Researcher: The target is D,D-heptose 1,7-bisphosphate phosphatase from the Parcubacteria group: MQKYAFLDRDGTFLWEPERPEGVDPRETFPLQSMDEFKFMDGAIEGIRALADKEYKLVMVTNQRFLGTPKHPKEMFDKVMAKIDEELEKYGIGFEFKMVCPHGPDEGCDCRKPKIGGLKDFLRTHEVDFAHSLMFGDKATDGEFAKNLDVRFVKIETNQKFELPSDI
The starting design is a 66-residue minibinder: QNLDLFYRLKDPSAKLYRFLKEGKPSDFTPEEREEMRQIIRDELRDDKDLTPEERAAFERILEQLQ
Where do they meet?

Modeller: The site spans the target's helical residues I115, G116, K119, D120, L122, R123, N147 and L148, and its loop residues D109, K114, E126, F129 and D149. The binder presents its first two helices and the loop between them. All structures and outcomes here are predicted rather than measured, so real binding may differ.

Researcher: How is binding affected by K21→H?

Modeller: Very negatively, in the prediction. K21, on the binder's second helix, forms a salt bridge with the target's E126. Histidine is shorter and mostly uncharged, and finds no lasting partner. The starting design remains the incumbent, our best so far.

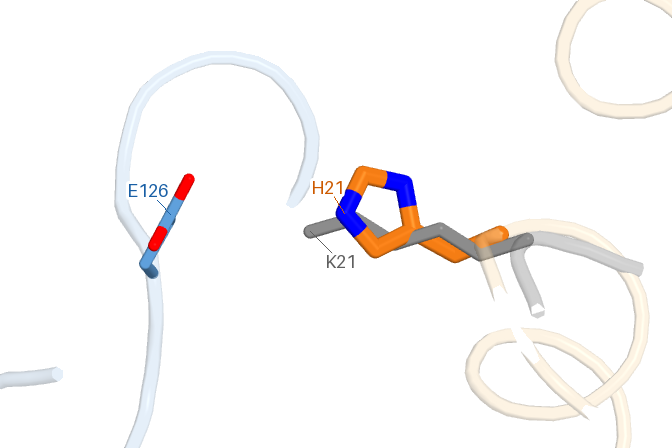
K21→H beside the target's E126, with the old side chain gray, the new one orange and target residues blue. These views use one predicted model apiece and draw its polar contacts as dashes; the text follows the consensus of the predictions, so the two can differ.

Researcher: What consequence does R18→F have?

Modeller: Predicted binding becomes much weaker. R18, also on the second helix, rests against the target's F129 and pairs with its D149. Phenylalanine touches both but cannot form the salt bridge. Nearby, the binder's A14 loses contact with F129, K15 stops packing against D149, and Y17 loses its hydrogen bond to the target's L122 backbone.

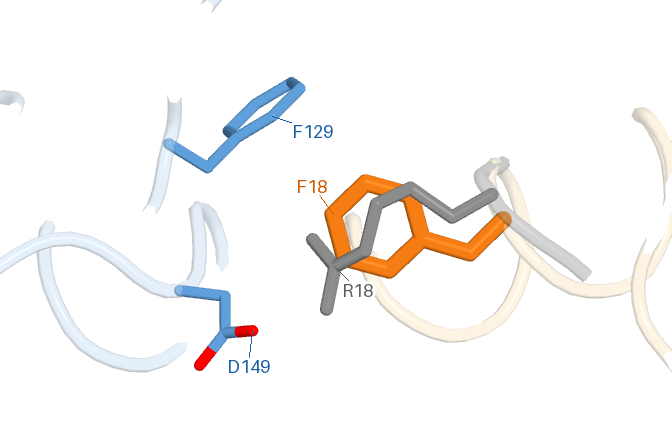
R18→F with the target's F129 and D149.

Researcher: Would the D11→A variant outcompete the incumbent?

Modeller: Yes, the model suggests it would, and it becomes the incumbent. D11, in the binder's connecting loop, lies against the target's K114, which alanine only grazes. Less contact does not explain a gain, especially as an acid should suit a lysine. Perhaps the loop settles better with a small, neutral residue.

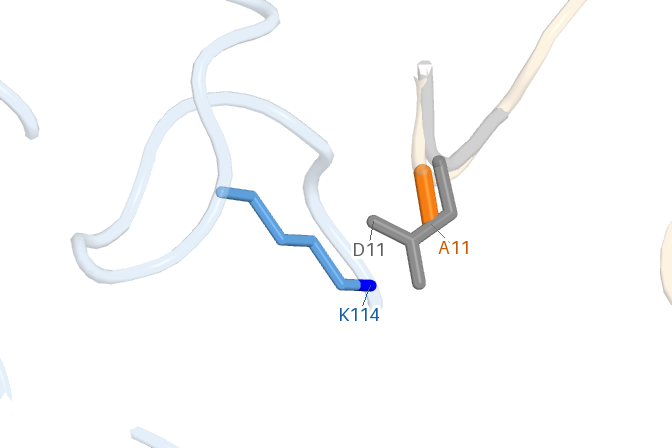
D11→A with the target's K114.

Researcher: I'm worried R8→K might wreck binding. Should I be?

Modeller: No, predicted binding stays about the same. Position 8, on the first helix, has no persistent target contact with either residue, and the charge is preserved. R8 stays.

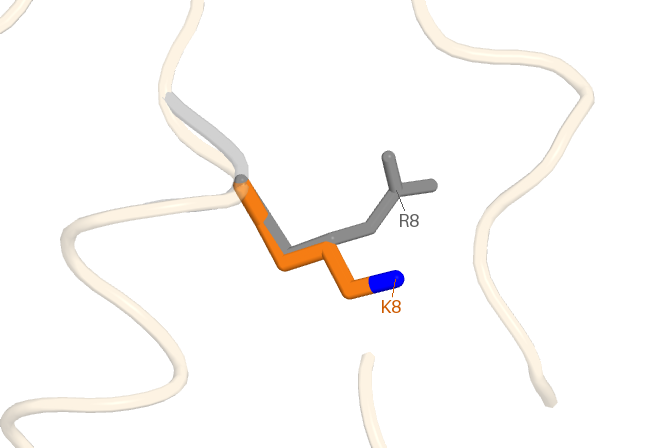
R8→K, with no target residue close enough to draw.

Researcher: In short, what is the expected effect of K21→V?

Modeller: It is expected to diminish binding sharply. The model can no longer place the binder with confidence. Valine is short and nonpolar, so it offers nothing to replace the salt bridge to the target's E126.

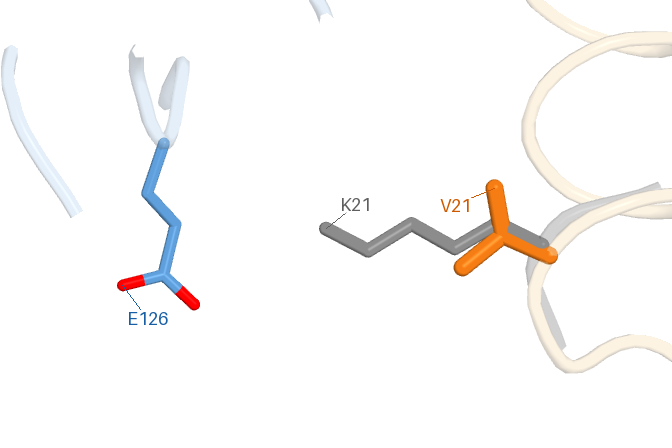
K21→V with the target's E126.

Researcher: How does A11→K affect binding?

Modeller: The prediction is far worse than for the incumbent. Both residues only brush the target's K114, so contacts leave this unexplained. Repulsion between the lysines is possible, though since aspartate also trails alanine, a preference for a small, uncharged side chain fits better.

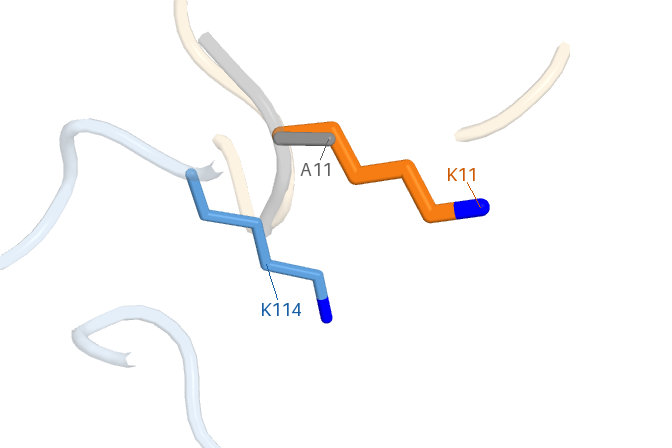
A11→K with the target's K114.

Researcher: What follows from K15→A?

Modeller: Binding is predicted to become much weaker, with no reliable placement of the binder. K15, on the second helix, lies against the target's D149 and forms a salt bridge with it. Alanine lacks both the reach and the charge.

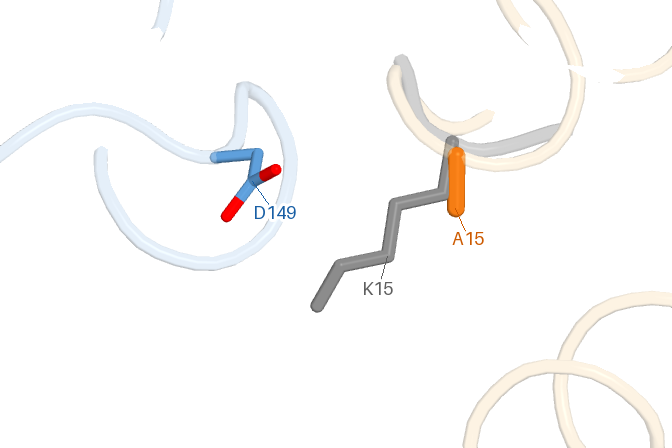
K15→A with the target's D149.

Researcher: Would the S13→D variant beat the incumbent?

Modeller: No, it is predicted to lose badly. Either residue at this loop position only skims the target's I115 and N147. The changes appear elsewhere: the binder's P12 gains contact with I115, while F6 leaves the target's K119 and Y7 loses a hydrogen bond that it makes to D120 in the incumbent. Aspartate may shift the loop and unseat the first helix.

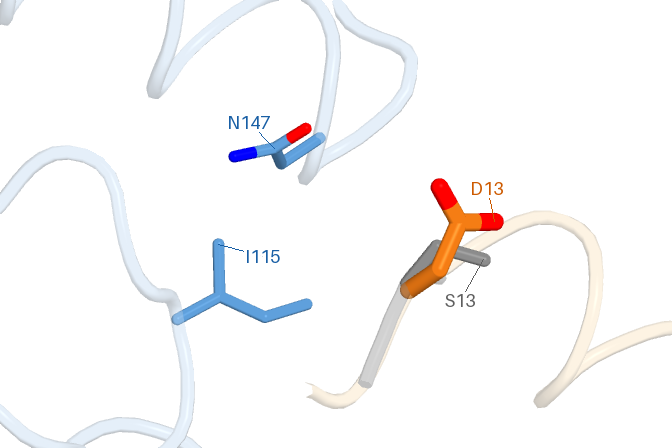
S13→D with the target's I115 and N147.

Researcher: Should I worry about K21→R?

Modeller: No, it seems to leave predicted binding alone. Arginine keeps the salt bridge to the target's E126. Taken with histidine and valine, this suggests the position needs a long, positive side chain. With nothing gained, K21 stays.

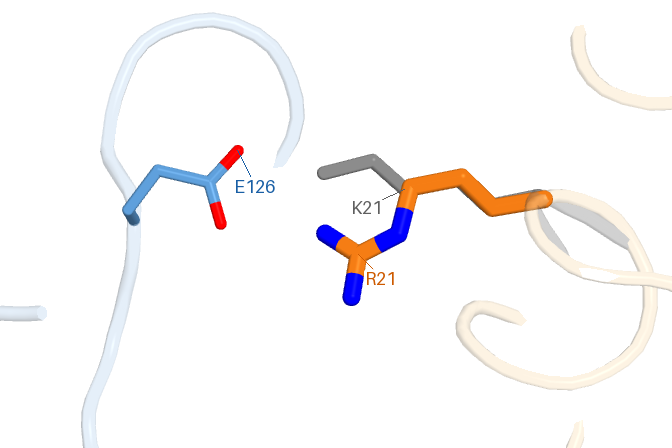
K21→R with the target's E126.

Researcher: Briefly, what should I expect from Y17→F?

Modeller: It is expected to enhance binding, so the incumbent now carries D11→A + Y17→F. On the second helix, Y17 sits against the target's L122 and hydrogen-bonds to its backbone. Phenylalanine gives up that bond but packs against both L122 and R123. Presumably the ring's fit against these side chains is worth more than the hydroxyl.

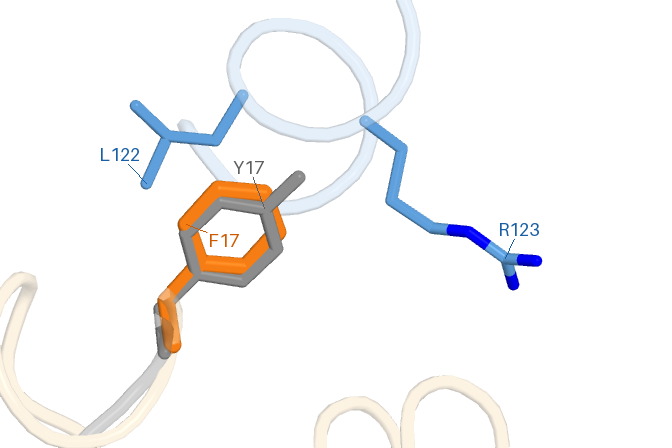
Y17→F with the target's L122 and R123.

Researcher: How is binding affected by R8→K on this new incumbent?

Modeller: It isn't, really, according to the model. Again neither residue engages the target consistently, and the incumbent keeps its arginine.

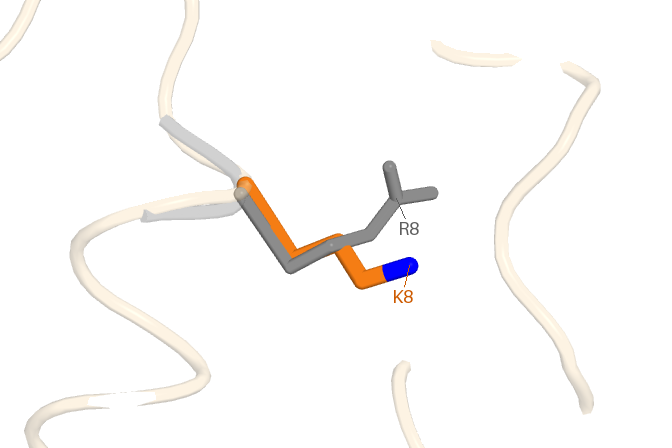
R8→K, with no target residue near enough to show.

Researcher: What consequence does P25→A have?

Modeller: Essentially none is predicted. P25 lies in a loop beyond the second helix, and neither it nor alanine holds on to the target. Proline's rigidity seems dispensable here, but the substitution is not carried forward.

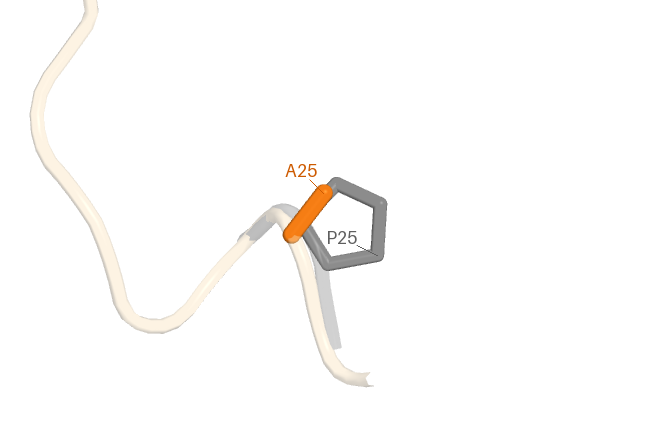
P25→A, with no target residue within drawing range.

Researcher: Would the K10→G variant outcompete the incumbent?

Modeller: No, the model puts it far behind. K10, in the connecting loop, has only glancing contact with the target's D109 and K114, as glycine does with D109 and G116. However, the binder's F6 loses its packing against K119, and Y7 loses its hydrogen bonds to K119 and D120. Glycine's flexibility may loosen the loop that positions them.

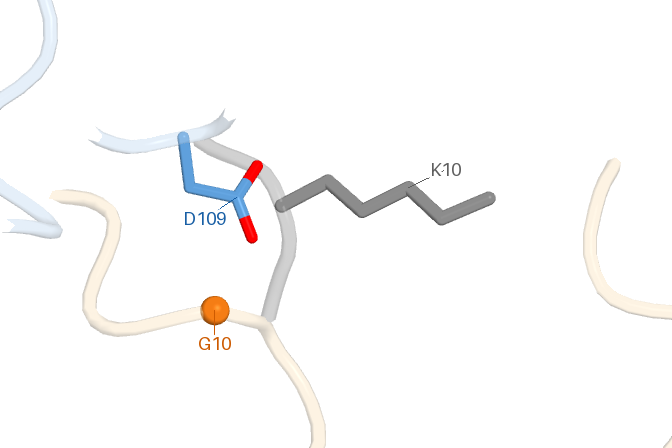
K10→G with the target's D109.

Researcher: Could Y7→W wreck binding?

Modeller: Yes, binding is predicted to worsen greatly. Y7, on the first helix, packs against the target's K119, D120 and R123, with a backbone hydrogen bond to K119 and a hydrogen bond to D120. Tryptophan keeps only the packing with K119 and R123. The binder's F6 also comes off K119, and F17 off R123, so the larger ring probably crowds the site.

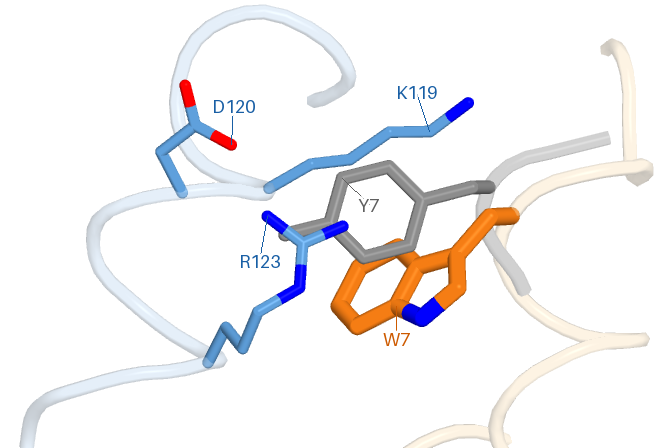
Y7→W with the target's K119, D120 and R123.

Researcher: What is the short answer on F6→L?

Modeller: It is expected to diminish binding considerably. F6, on the first helix, lies against the target's K119, which leucine scarcely reaches. A broad ring probably covers the lysine's hydrocarbon stem better than a smaller, branched side chain can.

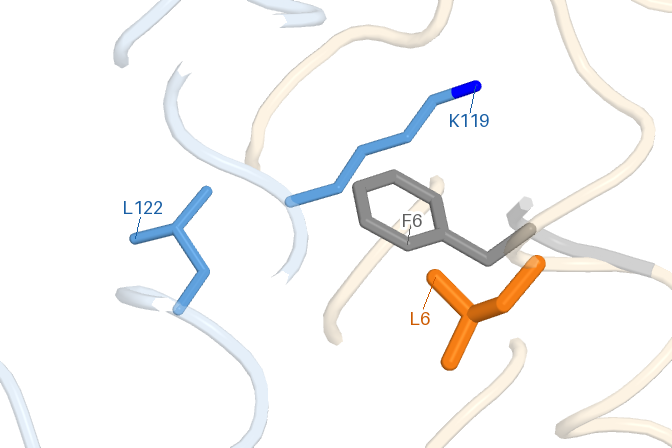
F6→L with the target's K119 and L122.

Researcher: How does binding respond to K15→N?

Modeller: Very negatively, by prediction, and the binding arrangement becomes uncertain. Asparagine is polar but short and neutral, so it cannot reproduce the salt bridge to the target's D149. Together with alanine, it suggests that lysine's charge and length are what count.

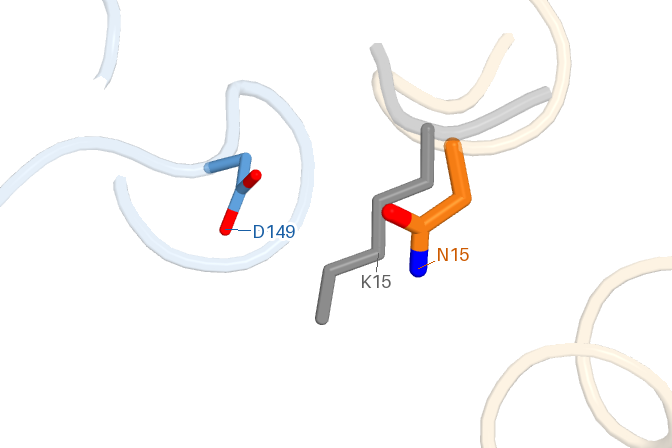
K15→N, laid onto the earlier design's pose, with the target's D149.

Researcher: What does P12→R do to binding?

Modeller: Predicted binding becomes much weaker, and the model finds no convincing way to dock the variant. P12, in the connecting loop, nestles against the target's K119. Arginine removes proline's backbone constraint and brings a bulky positive group near that lysine, and either could be responsible.

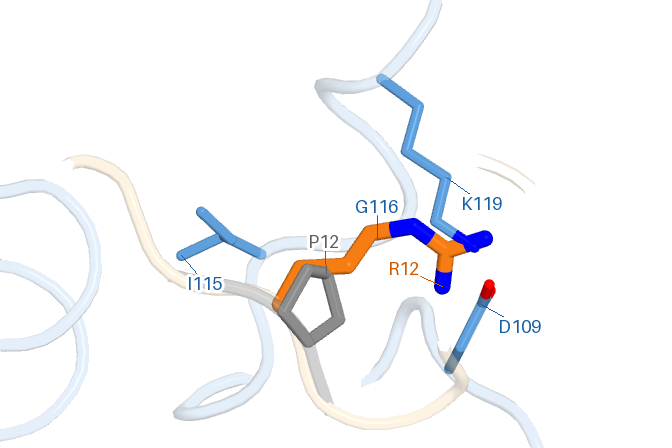
P12→R, laid onto the earlier design's pose, with the target's D109, I115, G116 and K119.

Researcher: Would the F17→K variant win against the incumbent?

Modeller: No, it is expected to lose heavily, with no trustworthy bound position. Lysine replaces the ring packed against the target's L122 and R123 with a flexible chain whose charge may repel R123. Since tyrosine is tolerated and phenylalanine preferred, this spot seems to want a nonpolar ring.

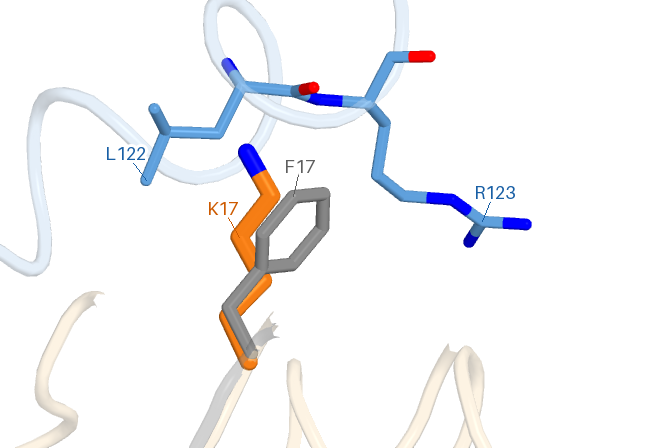
F17→K, laid onto the earlier design's pose, with the target's L122 and R123.

Researcher: Which design comes out best overall?

Modeller: The D11→A + Y17→F variant, which has a confidently modelled interface and is predicted to bind better than the starting design: QNLDLFYRLKAPSAKLFRFLKEGKPSDFTPEEREEMRQIIRDELRDDKDLTPEERAAFERILEQLQ

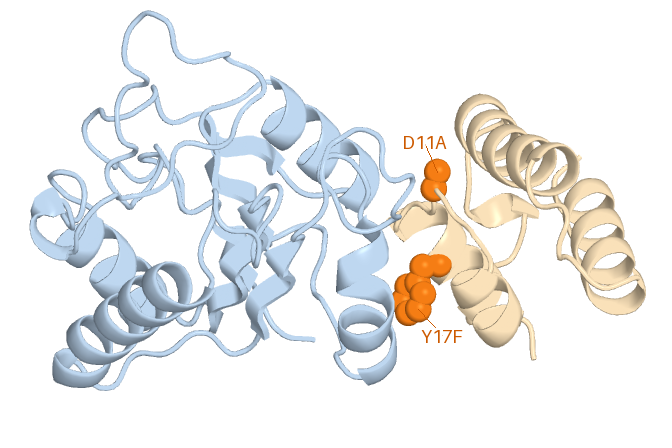
The final complex, with the target pale blue, the binder pale orange and the side chains changed by D11→A + Y17→F as orange spheres.

Researcher: So what does this target want from a binder?

Modeller: The predictions favor long, positive side chains facing its acids: K15 and R18 for the target's D149, and lysine or arginine at binder position 21 for E126. They also favor aromatic rings along the target's K119 to R123 stretch, with F6 against K119, Y7 hydrogen-bonding to K119 and D120, and F17 against L122 and R123.

Other contacts look supportive, though no variant probes them. The binder's L3 and D4 meet R123, the L9 backbone bonds to K119, and A14 packs against F129 and L148 while its backbone bonds to that of N147.

In the connecting loop, the predictions favor K10, a small neutral residue at 11, P12 and S13, even though most of these hardly touch the target. Positions 8 and 25 tolerate the substitutions tried. The changes to avoid are removing the positive charges at 15, 18 or 21, shrinking F6, enlarging Y7, putting glycine at 10, and adding charge at 11, 12, 13 or 17.